The target is the antitoxin HicB from an Actinomycetes bacterium.

Target sequence: MKRRVWEATARQVGKFWYIQIEGVRGSTQGRSVKEIDVMVRDYISIMTETAPDSFDVNMQLLLPDDVAATLKRAGELRDIADTARKEAAAESRRAAKALRASGLTVRDIGAALGVSFQRAHQLVRG

Starting nanobody (both chains are numbered sequentially): QVQLVESGGGSVQAGGSLRLSCAASGQTSSLQMMGWFRQAPGKEREGVAALFLIKDRAYYADSVKGRFTVSLDNAKNTVYLQMNSLKPEDTALYYCAARKSYYRWSSDTELYDYWGQGTQVTVSA

Predicted starting complex, target first:
Amino acid sequence: MKRRVWEATARQVGKFWYIQIEGVRGSTQGRSVKEIDVMVRDYISIMTETAPDSFDVNMQLLLPDDVAATLKRAGELRDIADTARKEAAAESRRAAKALRASGLTVRDIGAALGVSFQRAHQLVRG
Amino acid sequence: QVQLVESGGGSVQAGGSLRLSCAASGQTSSLQMMGWFRQAPGKEREGVAALFLIKDRAYYADSVKGRFTVSLDNAKNTVYLQMNSLKPEDTALYYCAARKSYYRWSSDTELYDYWGQGTQVTVSA
């Protein structure tokens, strides 16, 4: 009474996803992630002579190596930007607090730093 | 690599028949589907028929259903297109195509990995 579970891997090459199924000869393909589930079920059904709704499929999508490297670099750049943003915010807070200690109003601090009144208020309190 | 060579084209009067052949050579054990496309002057290349080689399942464009039959001679690595009841609208350059991956019926030429050079079919009124 247990449903068979098929293990499939999908790799994108150009505008198609190519799918290999563990234990099934050959491969199938699809144009989109939604289509590959339909195609995998159709192919398994044909090759094993079973109903396409009589089994489950575990699909693993594989990224190309060059796409994976690009995504890793984008993540590294994002981390650098976050660190720089935190440092810039810290310097802005230091400047706002120094101006406040010198007697400037929050409104004048906003004008001096080129930020809104609301932002200047945040910087002074931070 | 796989090479495809078409033959059997020619001229015929409307209502006649022709049989096209496509002989495959090279690493043919990697092929899963073979099919036929055609291109008339001034028109886009369109799918005609395809065959899933392992299960002997044939697919046809609506315009040729009931008139054309695709089949396989596995011993010769050859796919045939039997064309009956030919019409002038069937006039085109016919291409054999093959691919290593299974897919449902589609006229998208980008799905096919290998192509022949074509054979002309001319149907006169």
């Amino acid at each position: 009474m247990k449903r068979r579970v098929w293990e499939a891997t999908a790799r994108q090459v150009g505008k198609f996803w190519y799918i290999q199924i563990e234990g099934v000869r050959g491969s199938t393909q699809g144009r989109s992630v939604k289509e590959i589930d339909v195609m995998v079920r159709d192919y398994i059904s044909i090759m094993t002579e079973t109903a396409p709704d009589s089994f489950d499929v575990n699909m693993q999508l594989l990224l190309p190596d060059d796409v994976a490297a690009t995504l890793k670099r984008a993540g590294e750049l994002r981390d650098i930007a976050d660190t720089a943003r935190k440092e810039a915010a810290a310097e802005s807070r230091r400047a706002a607090k120094a101006l406040r200690a010198s007697g400037l109003t929050v409104r004048d601090i906003g004008a001096a730093l080129g930020v809104s009144f609301q932002r200047a208020h945040q910087l002074v309190r931070g | 690599q796989v090479q495809l060579v078409e033959s059997g084209g020619g001229s015929v009067q409307a209502g006649g028949s022709l049989r096209l052949s496509c002989a495959a050579s090279g690493q043919t054990s990697s092929l899963q589907m073979m099919g036929w496309f055609r291109q008339a002057p001034g028109k886009e290349r369109e799918g005609v028929a395809a065959l899933f080689l392992i299960k002997d399942r044939a697919y046809y464009a609506d315009s040729v259903k009931g008139r054309f039959t695709v089949s396989l001679d596995n011993a010769k690595n050859t796919v045939y297109l039997q064309m009956n009841s030919l019409k002038p609208e069937d006039t085109a350059l016919y291409y054999c195509a093959a691919r290593k991956s299974y897919y449902r019926w589609s006229s998208d030429t980008e799905l096919y990995d290998y192509w022949g050079q074509g054979t002309q079919v001319t149907v006169s009124a």

All structures and binding outcomes here are computed predictions, not measurements.

Step 1. Does Tyr102→Val, in CDR3, make the starting nanobody a poorer binder?

Result: Yes, it is predicted to be far poorer. Tyr102 lies against target Thr28, Met39, Tyr43 and Ile46 and hydrogen-bonds to Asp42, while its backbone pairs with target Ser27 and Gln29. The valine variant cannot be placed reliably on the target, probably because a short, branched side chain cannot cover the same surface. The starting sequence remains the working design.

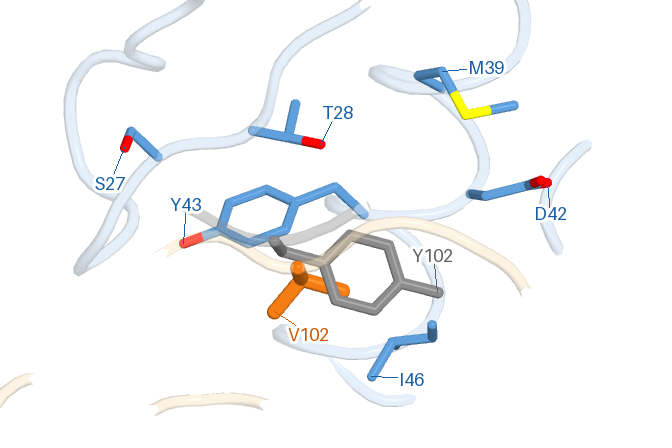
Tyr102→Val, with the old side chain in gray, the new one in orange and target residues, including Met39, Asp42 and Tyr43, in blue. Each close-up shows one of several predicted models, with close polar atoms joined by dashes; only those that persist from model to model count as bonds in the text.

Step 2. How does binding fare with Lys55→Val in CDR2 and Tyr103→Arg in CDR3?

Result: Predicted binding is greatly impaired, and no convincing complex forms. Lys55 had a salt bridge to target Glu49, and Tyr103 hydrogen-bonded to target Arg31 and Glu35. Valine cannot make that bridge, and the new arginine may repel Arg31, but the two effects cannot be separated.

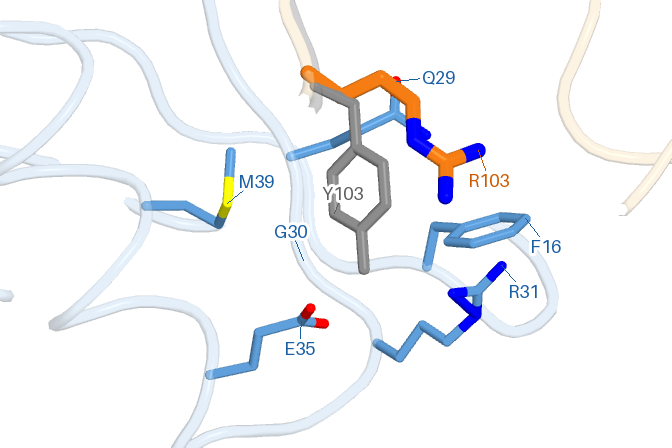
Tyr103→Arg, laid onto the earlier design's pose, near target Gln29, Arg31, Glu35 and Met39.

Step 3. Does Lys55→Trp together with Ser101→Tyr, in CDR3, favour or disfavour binding?

Result: The pair strongly disfavours predicted binding, leaving the nanobody's position uncertain. Ser101 sits close against target Tyr18 and Gln29, where a ring may not fit. Tryptophan at 55 also removes the charge that paired with target Glu49. Either change could be responsible.

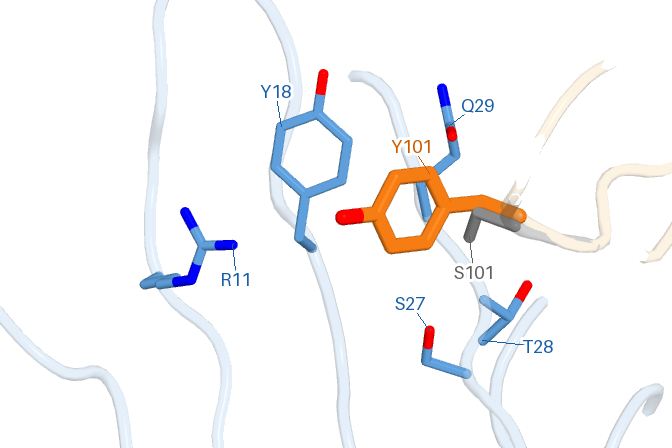
Ser101→Tyr beside target Tyr18, Ser27, Thr28 and Gln29.

Step 4. Would Ser101→Ala give a stronger or a weaker candidate?

Result: Stronger, the prediction suggests. Serine's hydrogen bonds to target Ser27, Thr28 and Gln29 disappear, and alanine nestles against Tyr18, Thr28 and Gln29. A buried hydroxyl must give up its bonds to water, so a methyl group may fill this spot at lower cost. Ala101 enters the working design.

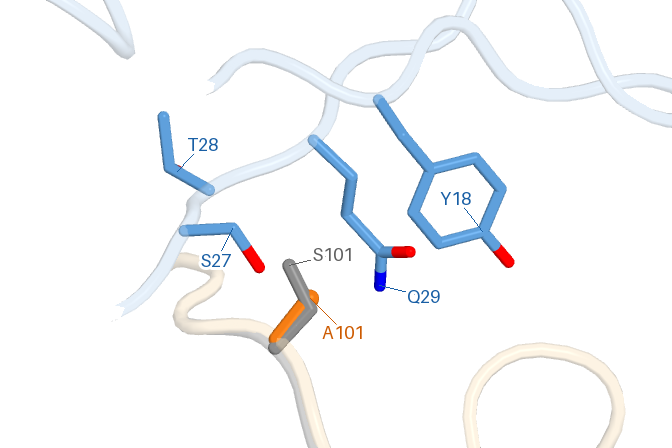
Ser101→Ala among target Tyr18, Ser27, Thr28 and Gln29.

Step 5. What is the net effect of Leu111→Ile, in CDR3?

Result: A net loss in predicted binding. Both side chains rest on target Phe16, and the binder's Arg99 even gains a hydrogen bond to target Gln29. Isoleucine branches closer to the backbone, which may be awkward in these surroundings, but the contacts do not explain the loss.

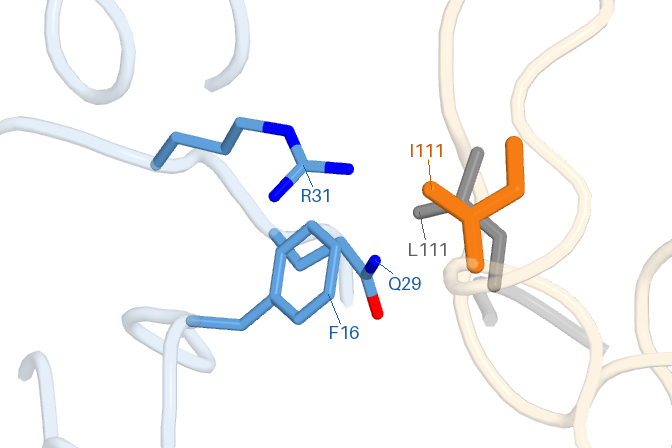
Leu111→Ile near target Phe16, Gln29 and Arg31.

Step 6. Is a variant with the CDR3 changes Arg104→Pro and Leu111→Ile a poorer binder than the working design?

Result: Yes, it is expected to be much poorer. Proline still touches target Met39 but loses arginine's salt bridge to Glu35, and binder Tyr102 slips off Met39. Ile111 and Arg99 make the same contacts as in step 5. The deeper loss therefore points to proline, perhaps through both its missing charge and its restricted backbone.

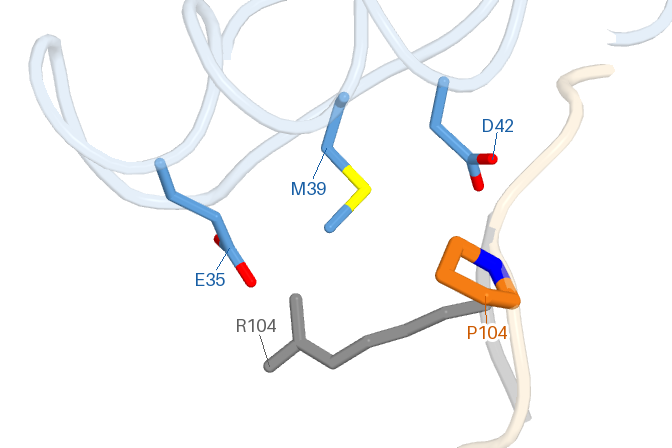
Arg104→Pro facing target Glu35, Met39 and Asp42.

Step 7. What happens to binding with Ala101→Leu?

Result: Modelled binding is impaired. Leucine keeps alanine's neighbours and also reaches target Ser27, while binder Gln32 and Ser106 gain hydrogen bonds. However, binder Tyr102 loses its backbone pairing with target Gln29. The extra bulk may ease the two backbones apart, costing more than the new contacts return.

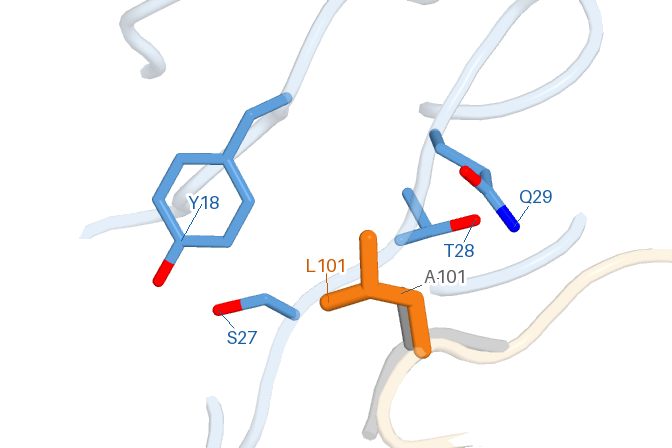
Ala101→Leu with target Tyr18, Ser27, Thr28 and Gln29.

Step 8. Do Phe52→Leu in CDR2 and Lys100→Glu in CDR3 together favour or disfavour binding?

Result: They favour predicted binding. Phe52 leaned on target Tyr43, Ile46 and Met47, whereas leucine only grazes Ile46. Position 100 reverses its charge but merely brushes target Ser27 either way. These contacts do not account for the gain, and neither change can be credited alone. Both are carried forward.

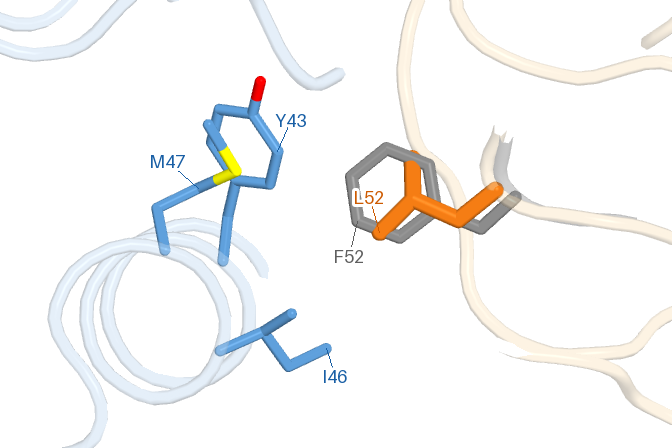
Phe52→Leu beside target Tyr43, Ile46 and Met47.

Step 9. Would Arg99→Ala, in CDR3, make the candidate stronger or weaker?

Result: Weaker, as computed. Arg99 has no consistent target partner, and alanine makes only glancing contact with target Gln29. The backbones of binder Ala101 and Leu111 gain hydrogen bonds to Gln29, and binder Glu110 settles against target Phe16. These added contacts leave the decline unexplained, and the change is not kept at this step.

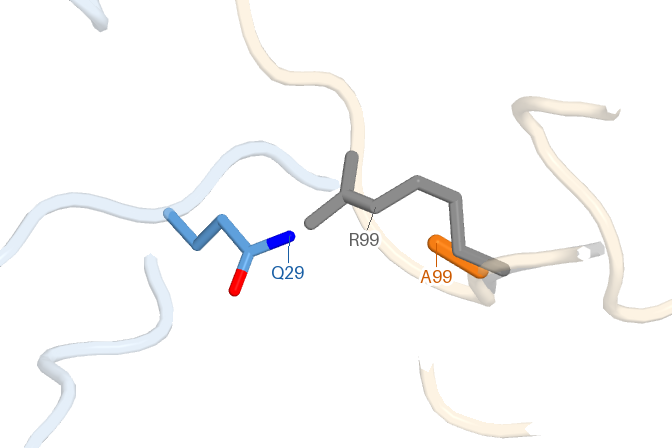
Arg99→Ala near target Gln29.

Step 10. What is the net effect of making Arg99→Ala and Leu111→Ile together?

Result: A net gain in predicted binding. Ile111 stays on target Phe16, and the backbones of Ile111 and Ala101 gain hydrogen bonds to target Gln29. Binder Glu110 adds contact with Phe16 and a salt bridge to target Arg31, while binder Tyr103 loses its hydrogen bond to that arginine.

Each change was unfavourable alone, although isoleucine was tried before positions 52 and 100 changed. One reading is that removing the long arginine lets the isoleucine-bearing loop settle better around target Gln29 and Arg31. Both changes join the working design.

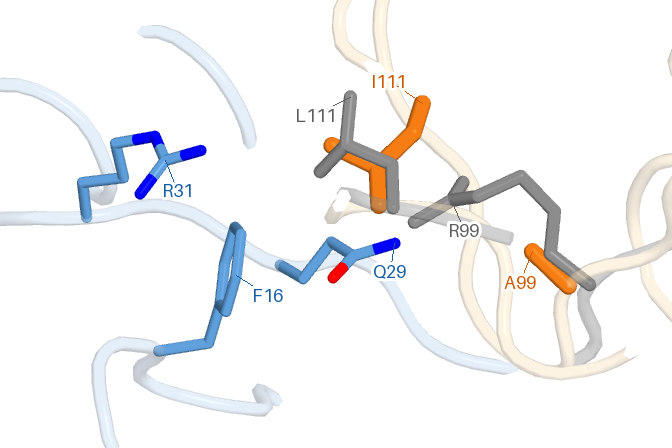
Arg99→Ala and Leu111→Ile with target Phe16, Gln29 and Arg31.

Step 11. Is the Tyr102→Arg variant a poorer binder than the working design?

Result: Yes, far poorer in the prediction, with no dependable bound arrangement. Arginine could in principle pair with target Asp42, but tyrosine already hydrogen-bonds there while covering target Thr28, Met39, Tyr43 and Ile46. As with valine, the likely problem is the loss of a broad ring from a largely nonpolar surface.

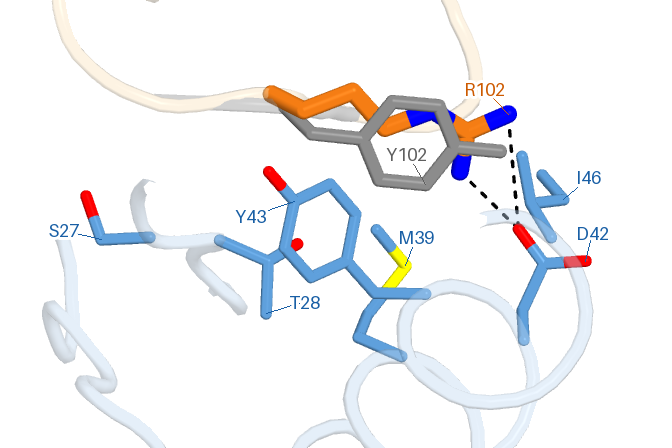
Tyr102→Arg among target Thr28, Met39, Asp42, Tyr43 and Ile46.

Step 12. How does binding respond to Arg104→Met?

Result: Computed binding is impaired. Methionine preserves the contact with target Met39 but cannot form the salt bridge to Glu35. Since no other contact shifts, the charge pair appears to contribute something that a long nonpolar chain cannot.

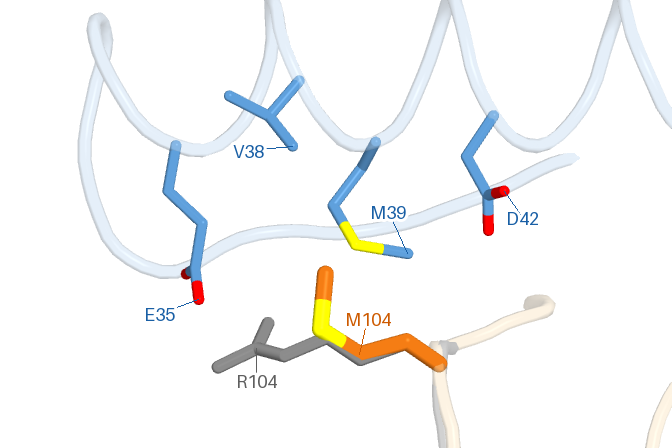
Arg104→Met facing target Glu35, Val38, Met39 and Asp42.

Step 13. Does combining Tyr102→Leu with Arg104→Gly favour or disfavour binding?

Result: It heavily disfavours predicted binding, and the nanobody finds no clear seat on the target. Leucine lacks tyrosine's flat ring and its hydroxyl for target Asp42. Glycine removes the side chain that reached target Glu35 and Met39, and may loosen the loop. The share due to each change is unknown.

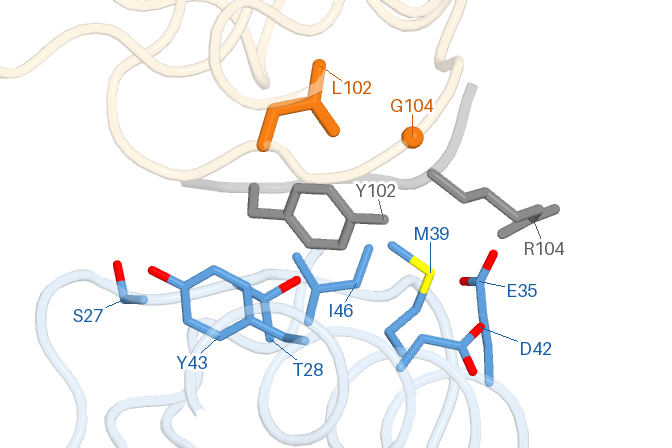
Tyr102→Leu and Arg104→Gly near target Glu35, Met39, Asp42 and Tyr43.

Step 14. Would Arg104→Phe with Asp108→Trp, also in CDR3, give a stronger or a weaker candidate?

Result: Weaker, according to the prediction. Phe104 rests on target Met39, Trp108 meets target Phe16 and Arg31, and binder Tyr103 regains its hydrogen bond to Arg31. However, the salt bridges from binder Arg104 to target Glu35, and from binder Asp108 and Glu110 to Arg31, all vanish. Aromatic contact seems an inadequate substitute for these charge pairs.

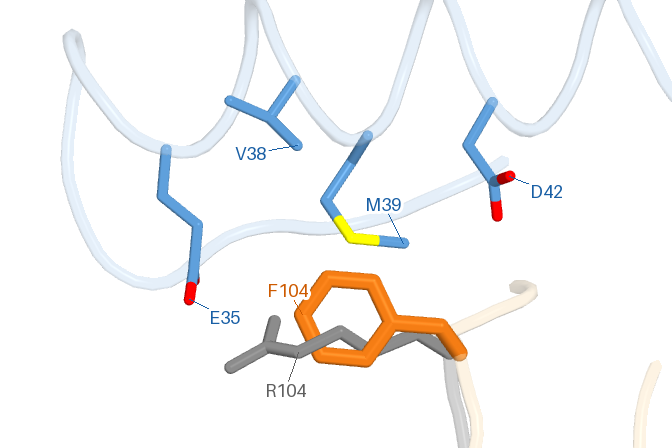
Arg104→Phe beside target Glu35, Val38, Met39 and Asp42.

Step 15. What is the net effect of Tyr103→Gly?

Result: A large net loss in modelled binding. Tyrosine spans target Gln29, Glu35 and Met39 and hydrogen-bonds to Glu35, whereas glycine scarcely reaches Gln29 and Met39. Binder Ile111 also trades its backbone hydrogen bond to Gln29 for simple contact. The ring probably both fills the interface and supports the surrounding loop.

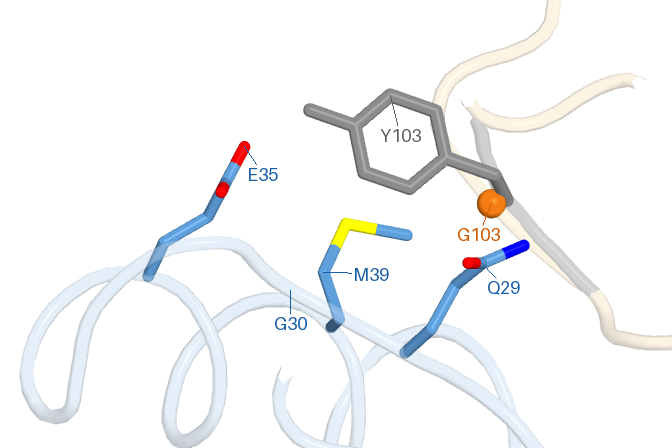
Tyr103→Gly with target Gln29, Gly30, Glu35 and Met39.

Step 16. Do Gln32→Lys in CDR1 and Arg57→Gln in CDR2 produce a poorer binder?

Result: Yes, a much poorer one is predicted. Gln32 hydrogen-bonded to target Tyr43, but lysine lies against target Gly26 instead. At 57, the shorter glutamine keeps little of arginine's contact with target Ile46. Contacts outside CDR3 thus seem to matter too, though this step cannot say which matters more.

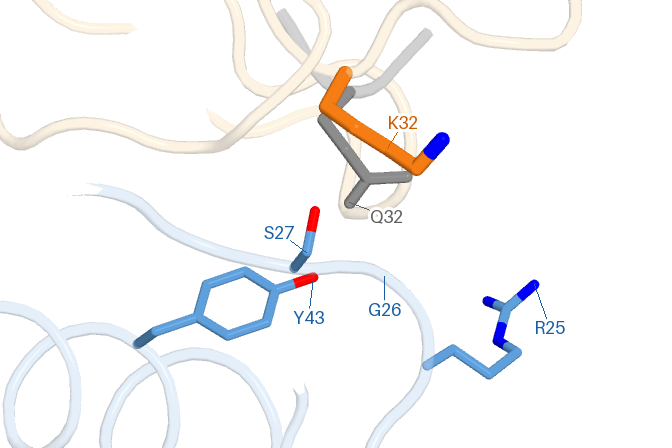
Gln32→Lys near target Arg25, Gly26, Ser27 and Tyr43.

Step 17. What is the binding outcome of Ile111→Asp?

Result: Predicted binding is severely impaired, and no trustworthy complex emerges. Isoleucine offered a nonpolar surface to target Phe16 and a backbone hydrogen bond to Gln29. Aspartate would put a charge against that aromatic ring and close to the binder's own Asp108 and Glu110, plausibly unsettling the loop.

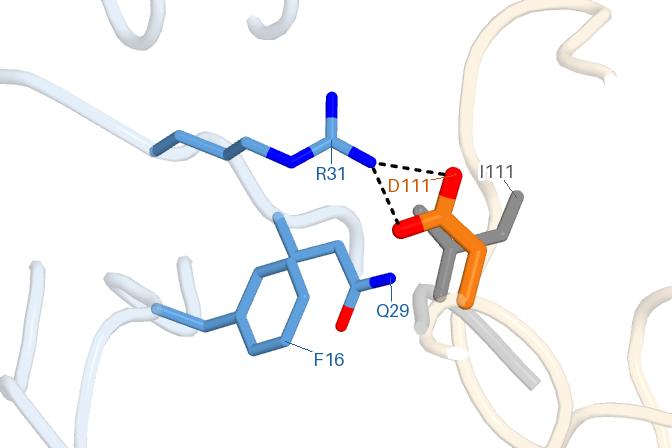
Ile111→Asp beside target Phe16, Gln29 and Arg31.

The best design overall is the working design from step 10, which carries Phe52→Leu, Arg99→Ala, Lys100→Glu, Ser101→Ala and Leu111→Ile. It is predicted to bind far better than the starting nanobody, and its interface is modelled with confidence.

Final sequence: QVQLVESGGGSVQAGGSLRLSCAASGQTSSLQMMGWFRQAPGKEREGVAALLLIKDRAYYADSVKGRFTVSLDNAKNTVYLQMNSLKPEDTALYYCAAAEAYYRWSSDTEIYDYWGQGTQVTVSA

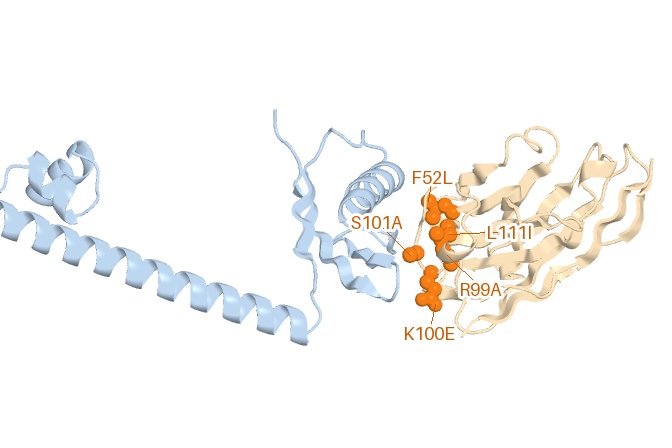
The final complex, with the target in pale blue, the binder in pale orange and side chains that differ from the start as orange spheres.

Against HicB, the predictions favour a binder whose CDR3 backbone pairs with target Ser27 to Gln29, with tyrosines at 102 and 103 covering the helix around target Met39 and hydrogen-bonding to Asp42 and Glu35. They prefer a small, nonpolar residue at binder position 101 and a hydrophobic one at 111, against target Phe16. Isoleucine there comes out ahead only alongside Ala99, and Leu52 and Glu100 are likewise supported only as a pair.

Around this core, the favoured design matches charges: binder Arg104 with target Glu35, binder Asp108 and Glu110 with target Arg31, Glu110 also with target Lys15, and binder Lys55 with target Glu49. It also keeps binder Gln32 and Arg57 on target Tyr43 and Ile46. The predictions argue against replacing either tyrosine, crowding position 101, putting a negative charge at 111, placing proline at 104, or trading salt bridges for nonpolar bulk.